Student: The target is an acyltransferase from Blautia, possibly just one domain of it, and the binder is a nanobody.

Target sequence: MIELADNVRLSFNVTFVTHDGGTWAFRDNKRYADVIRYGKIYVGEHTFIGTGVIIMPGVTIGKRCVIGAGAVITRDIPANSVAVGVPAKVISTTEQYAEKCLKEQRTYNKEEYLRDKRKYLLEWLK

Starting design: QVQLVESGGGSVQAGGSLRLSCAASGSVSSFHEMGWFRQAPGKEREGVAALRIVAGVPYYANSVKGRFTVSLDNAKNTVYLQMNSLKPEDTALYYCAAKKSFSYYDEIFEDMDYWGQGTQVTVSA

Modelled complex:
């Protein structure tokens, strides 16, 4: 089962892996014909899941996380975390990420920033 | 060796409240999951409430949602079960349990590695 809490946002091509398809390799053997394995996935409220993320069975992702595009989530993720990579690693808190975004906004020409911000899908409101 | 020690059990009338405590001898931050199970006479032991330690997400059996709350005090290495609006059918021996290792195909409440001795909760009509 896959459970998404309130205000979870998914980008494109997010894959939730909930079953062990590898059992196909041996299920034609009567000894193993009834082998089934699955793991439930939970995503906490207000978490953003980037494009092409793969979430492995049995994973619980905490609230208010930012999961970077292309990440493979193989373990539980603490609340308020930014996680990226294969396998995904926590690289900062969501608050630290927000502070970095704010600093970069202030170092850009504000007029130019306002013109270009609408072109980028990266600016989800929190 | 990890030791789990429950306390807080007792007798209460229906509608009452109790708070169970489970003190761990080791750091709770090393566990994947900690939680509470119960077993009434003649019934199978069932999961009641559990906390995924890293994610901080609680899980509840449907029969206790909205009435019970699981929580953690990291500084005290203690997991709590706040039980409100108690019913006679909540009467059981309550166990604390912990799972050390993650596995992709294990579910919440499954394959617990450590168990407490249990504390009795009795709810009278």
């Amino acid at each position: 089962m896959i459970e998404l809490a309130d205000n979870v946002r998914l980008s494109f091509n997010v894959t939730f892996v909930t079953h062990d398809g590898g059992t196909w390799a041996f299920r034609d053997n009567k000894r193993y014909a009834d082998v089934i394995r699955y793991g439930k996935i939970y995503v906490g409220e207000h978490t953003f899941i980037g494009t092409g993320v793969i979430i492995m069975p049995g994973v619980t992702i905490g609230k208010r996380c930012v999961i970077g595009a292309g990440a493979v989530i193989t373990r539980d993720i603490p609340a308020n975390s930014v996680a990226v990579g294969v396998p995904a690693k926590v690289i900062s808190t969501t608050e630290q990420y927000a502070e970095k975004c704010l600093k970069e906004q202030r170092t850009y020409n504000k007029e130019e920033y306002l013109r270009d911000k609408r072109k980028y899908l990266l600016e989800w409101l929190k | 060796q990890v030791q789990l020690v429950e306390s807080g059990g007792g007798s209460v009338q229906a509608g009452g409240s109790l708070r169970l405590s489970c003190a761990a001898s080791g750091s709770v931050s090393s566990f994947h999951e900690m939680g509470w199970f119960r077993q009434a006479p003649g019934k199978e032991r069932e999961g009641v409430a559990a906390l995924r330690i890293v994610a901080g997400v609680p899980y509840y059996a449907n029969s206790v949602k909205g009435r019970f709350t699981v929580s953690l005090d990291n500084a005290k290495n203690t997991v709590y079960l706040q039980m409100n609006s108690l019913k006679p059918e909540d009467t059981a021996l309550y166990y604390c349990a912990a799972k050390k290792s993650f596995s992709y195909y294990d579910e919440i409440f499954e394959d617990m590695d450590y168990w407490g001795q249990g504390t009795q909760v009795t709810v009278s009509a």

With residues numbered sequentially along each chain, how does the nanobody sit?

Tutor: It rests mostly on target loops. Its CDR2 loop gathers around the target's Tyr42, Thr60 and Asp76. In CDR3, Phe102, Tyr104 and Tyr105 cover the target's Met56 to Gly58 and nearby loops. All structures and outcomes here come from computation rather than measurement.

Student: The first candidate has isoleucine in place of Val57, valine in place of Tyr105 and tryptophan in place of Glu107. What do the originals touch?

Tutor: On the target, Val57 meets Tyr42 and Thr60; Tyr105 meets Asp20, Arg37, Tyr38 and Pro57; and Glu107 meets Tyr38 and Lys40. The combination is computed to be unfavorable. Ile57 adds Gly62 and Trp107 adds Gly39, but Val105 keeps only Arg37, and the binder's Tyr104 loses its backbone hydrogen bond to Gly58. Losing the ring at 105 may be responsible, though the changes come together.

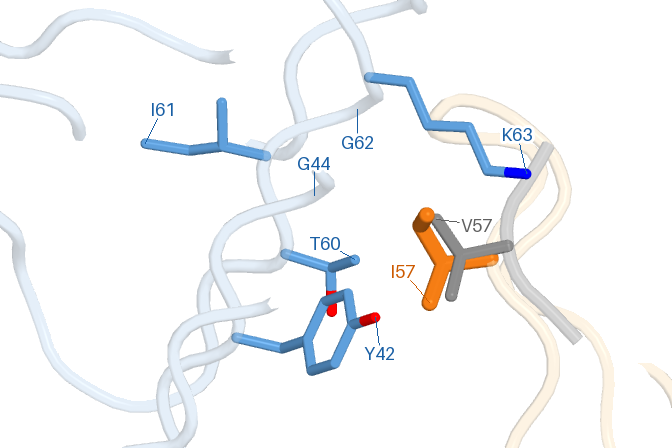
Isoleucine in place of Val57 near the target's Tyr42, Thr60 and Gly62, with the old side chain gray, the new one orange and target residues blue. Each close-up shows one of several predicted models, with close polar atoms joined by dashes; the discussion ignores those that don't recur across predictions.

Student: What about alanine in place of Val57, glutamine in place of Tyr59 and tryptophan in place of Phe102?

Tutor: Besides Val57's packing, this alters Tyr59's hydrogen bond to the target's Thr60 and Phe102's contact with its Gly58 and Arg75. It is expected to hurt badly. No reliable placement emerges, so contacts cannot explain why.

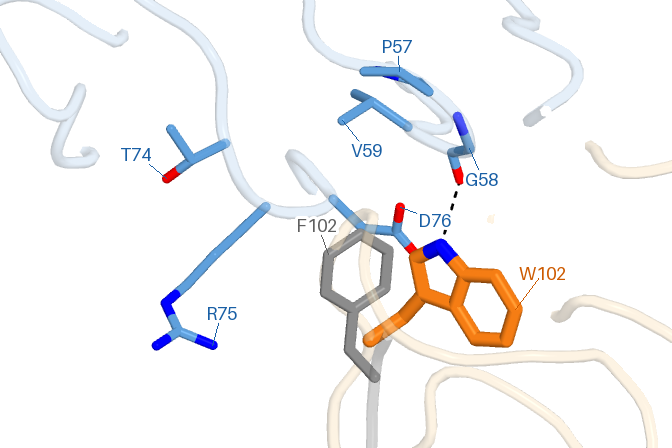
Tryptophan in place of Phe102 near the target's Gly58 and Arg75.

Student: And leucine in place of Tyr105, alone?

Tutor: Giving up the ring that spans the target's Asp20, Arg37, Tyr38 and Pro57 is computed to be highly unfavorable. Leucine reaches only Arg37, while the binder's Phe102 and Tyr104 also lose contacts. The broad ring probably steadies the whole loop.

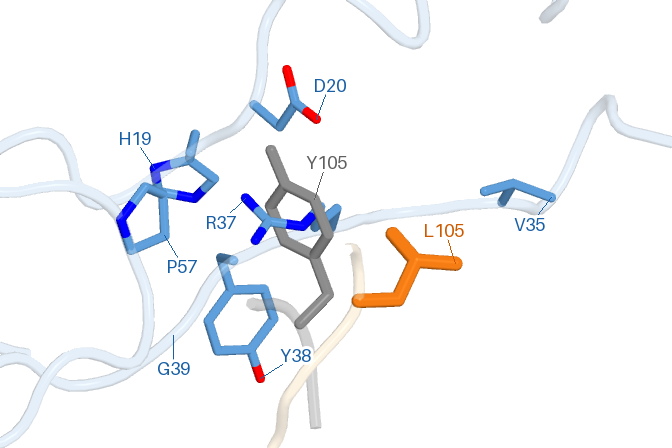
Leucine in place of Tyr105 near the target's Asp20, Arg37, Tyr38 and Pro57.

Student: How does alanine in place of Val54 fare?

Tutor: This CDR2 valine lies against the target's Asp76 and Pro78, and shortening it is expected to hurt. Alanine only grazes them, suggesting that valine's branches fill useful space.

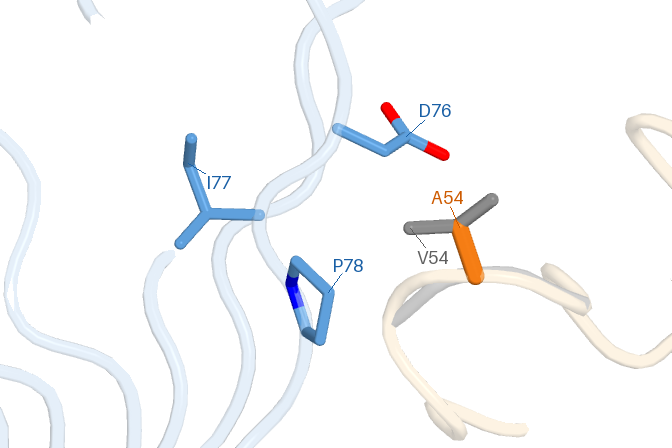
Alanine in place of Val54 near the target's Asp76 and Pro78.

Student: Suppose we put leucine in place of Val54, serine in place of Ala55 and tyrosine in place of Phe102.

Tutor: Ala55 rests on the target's Thr60, while Val54 and Phe102 lie against its Arg75 to Pro78 stretch. The set is computed to be very unfavorable. The nanobody's position becomes uncertain, and no single change can be blamed.

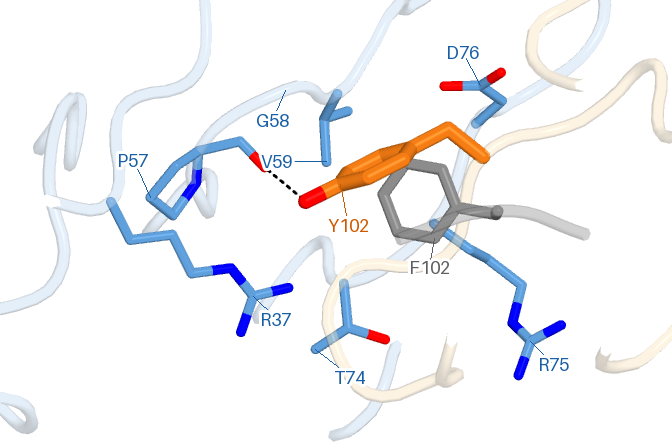
Tyrosine in place of Phe102 near the target's Gly58, Thr74 and Arg75.

Student: What of leucine in place of Arg52, serine in place of Ala55 and alanine in place of Tyr59?

Tutor: All three originals touch the target's Thr60. Arg52 hydrogen-bonds to it and to the Gly58 backbone, and forms a salt bridge with Asp76. These changes are expected to hurt greatly, leaving no trustworthy pose. Leucine's side chain cannot make those polar bonds, a plausible but unisolated cause.

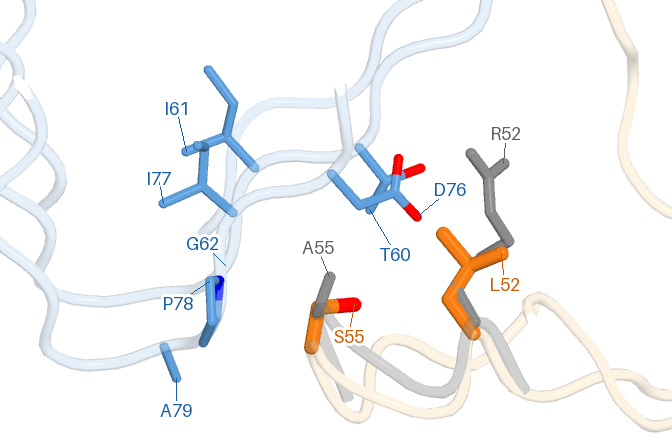
Leucine in place of Arg52 and serine in place of Ala55, laid onto the earlier design's pose near the target's Thr60 and Asp76.

Student: What happens with threonine in place of Asp106?

Tutor: This CDR3 aspartate has no lasting contact with the target. The change is computed to be favorable, and this candidate becomes the running best. Threonine just brushes the target's Tyr38, and the binder's Phe102 gains contact with Val59. That explains little; perhaps the loop settles better without the charge.

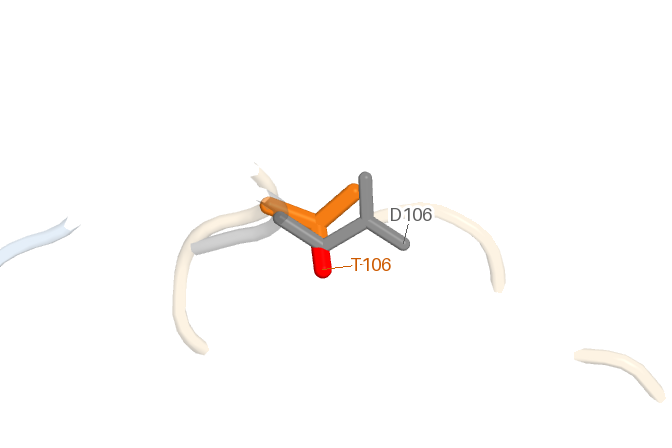
Threonine in place of Asp106, with no target residue close enough to be drawn.

Student: From there, how about methionine in place of Tyr105?

Tutor: Tyrosine still covers the target's Asp20, Arg37, Tyr38 and Pro57, and replacing it is expected to hurt severely. Methionine keeps Asp20 and Pro57 but misses the others, and the binder's Phe102 and Tyr104 again shed contacts. Like leucine, it seems to cover only part of the patch.

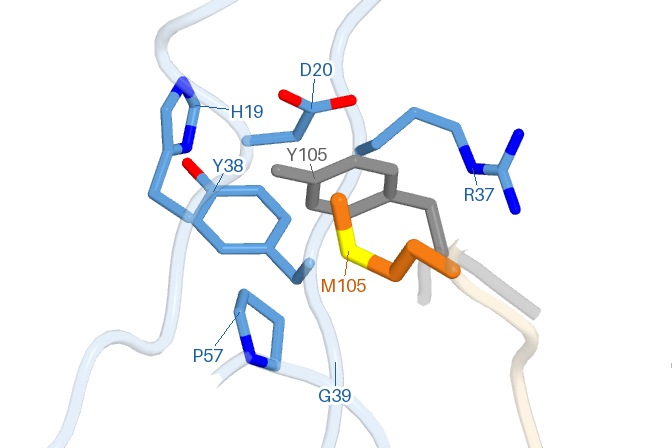
Methionine in place of Tyr105 near the target's Asp20, Arg37, Tyr38 and Pro57.

Student: And lysine in place of Arg52?

Tutor: Arginine links the target's Gly58, Thr60 and Asp76. The swap is computed to be about neutral, so the running best keeps arginine. Lysine preserves the hydrogen bonds and salt bridge, with less packing on Thr60. Either long, positive side chain apparently serves.

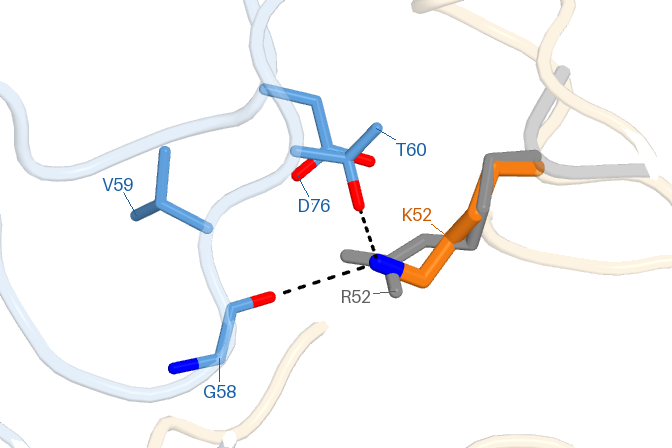
Lysine in place of Arg52 near the target's Gly58, Thr60 and Asp76.

Student: What does tyrosine in place of Phe102 do by itself?

Tutor: Phenylalanine now touches the target's Gly58, Val59 and Arg75. Adding the hydroxyl is expected to hurt. Tyrosine keeps Arg75 and hydrogen-bonds to the Thr74 backbone, but leaves Gly58 and Val59, while the binder's Tyr104 loses Met56 and Pro57. The new bond may draw the ring out of position.

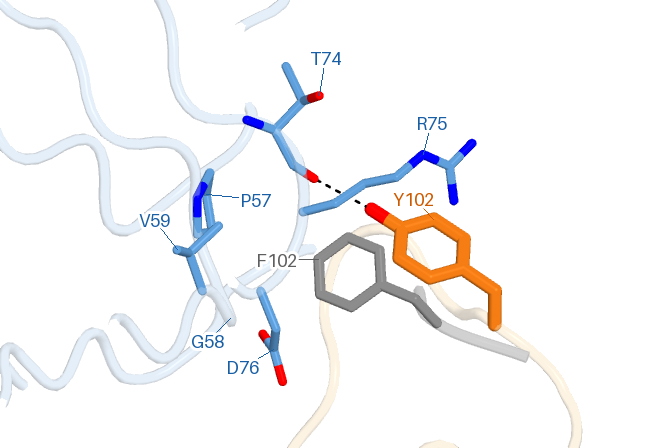
Tyrosine in place of Phe102 near the target's Gly58, Val59, Thr74 and Arg75.

Student: How about glutamine in place of Glu107?

Tutor: Glutamate lies against the target's Tyr38 and Lys40. The change is computed to be favorable and joins Thr106 in the running best. Glutamine still rests on Tyr38 and now hydrogen-bonds to its backbone. An amide can donate a hydrogen bond where a carboxylate cannot, which may explain the gain.

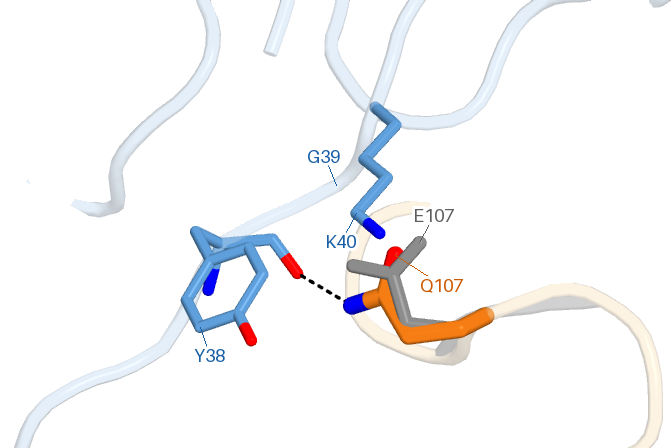
Glutamine in place of Glu107 near the target's Tyr38 and Lys40.

Student: What follows from isoleucine in place of Ala55?

Tutor: Alanine's methyl sits on the target's Thr60. Enlarging it is expected to hurt considerably, and no dependable pose remains. There may be too little room for a branched side chain.

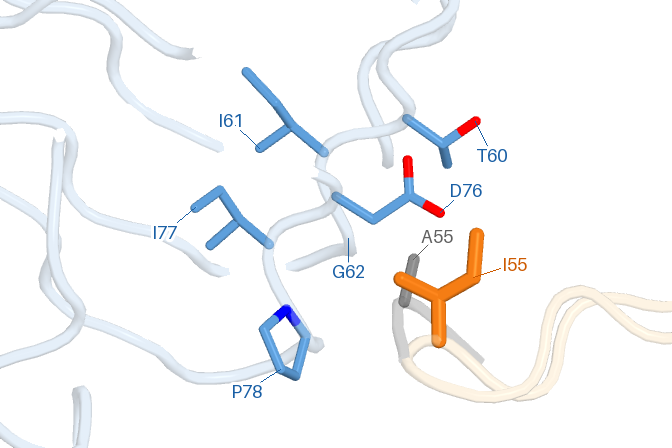
Isoleucine in place of Ala55 near the target's Thr60, Asp76 and Pro78.

Student: Consider lysine in place of Arg52, isoleucine in place of Val57 and phenylalanine in place of Tyr59.

Tutor: Each original touches the target's Thr60, with Arg52 also holding Gly58 and Asp76, and Val57 meeting Tyr42. Together the changes are expected to help, and all enter the running best. Lys52 keeps arginine's contacts, Ile57 extends to Gly62 and Lys63, and Phe59 trades the Thr60 hydrogen bond for packing on Tyr42. Lysine alone is about neutral, so broader nonpolar contact may be the reason, though neither of the other changes is isolated.

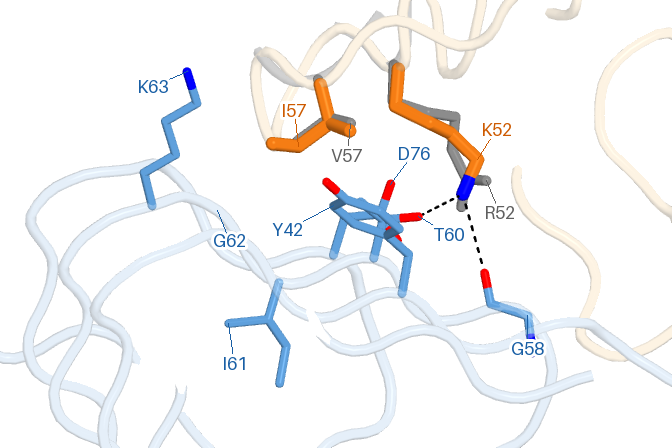
Isoleucine in place of Val57 and lysine in place of Arg52 near the target's Tyr42, Thr60, Lys63 and Asp76.

Student: What about isoleucine in place of Phe102, arginine in place of Tyr105 and serine in place of Thr106?

Tutor: On the target, Phe102 touches Gly58 and Arg75, Tyr105 covers the patch around Arg37, and Thr106 skims Tyr38. This candidate is computed to be strongly unfavorable. Ile102 has no steady contact, Ser106 only grazes Gly58, and Arg105 brings positive charge close to Arg37. Lost ring packing and repulsion could both contribute.

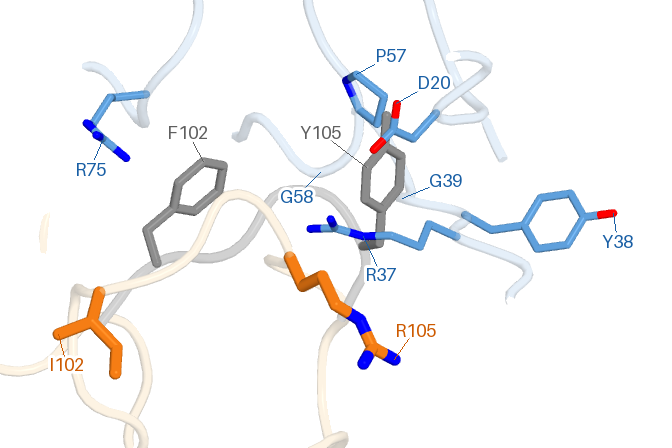
Arginine in place of Tyr105 and isoleucine in place of Phe102 near the target's Arg37, Gly58 and Arg75.

Student: And tyrosine in place of Phe102 on the current running best?

Tutor: Here phenylalanine lies on the target's Gly58 and Arg75. The change is expected to hurt. Tyrosine again bonds to the Thr74 backbone and leaves Gly58, suggesting that the hydrogen bond does not repay the lost packing.

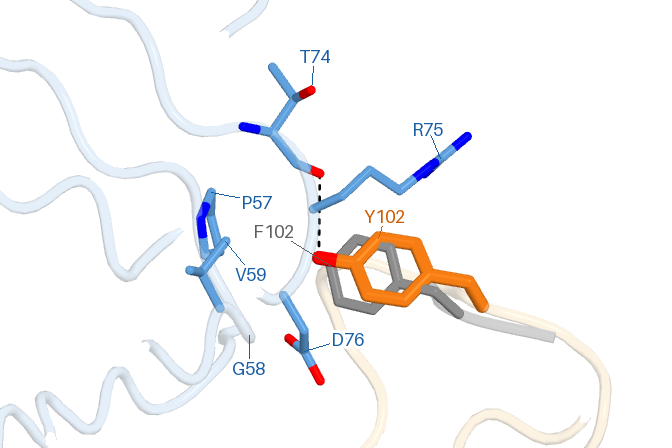
Tyrosine in place of Phe102 near the target's Gly58, Thr74 and Arg75.

Student: Which design comes out best overall?

Tutor: The one carrying Lys52, Ile57, Phe59, Thr106 and Gln107. It is computed to be far more favorable than the start, with a confidently predicted interface.

Final design: QVQLVESGGGSVQAGGSLRLSCAASGSVSSFHEMGWFRQAPGKEREGVAALKIVAGIPFYANSVKGRFTVSLDNAKNTVYLQMNSLKPEDTALYYCAAKKSFSYYTQIFEDMDYWGQGTQVTVSA

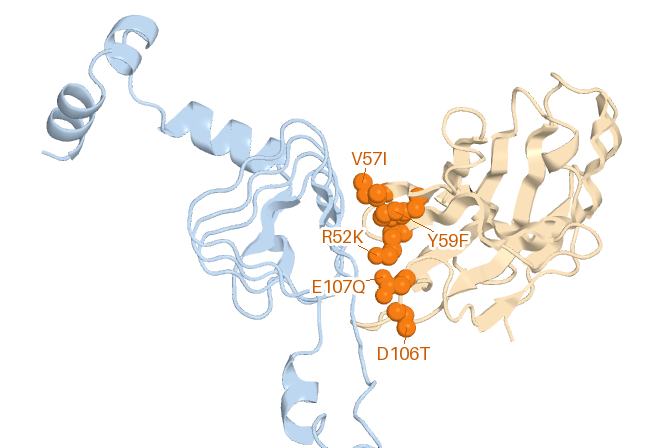
The whole final complex, with the target pale blue, the binder pale orange and side chains that differ from the start as orange spheres.

Student: So what does this target want from a binder?

Tutor: In CDR2, the predictions favor lysine or arginine at 52, linking the target's Gly58, Thr60 and Asp76. They favor valine at 54 and a small alanine at 55, with Ile57 and Phe59, as a pair, against the target's Tyr42.

In CDR3, they favor phenylalanine at 102 and tyrosine at 105. Tyr104, never varied, lies between them on the target's Met56, Pro57 and Thr74. Threonine at 106 and glutamine at 107 are preferred to the acidic originals, with glutamine bonding to the backbone of the target's Tyr38 and Lys40.

They argue against shrinking 54, adding bulk at 55, adding a hydroxyl at 102, or trading the ring at 105 for an aliphatic or positively charged side chain.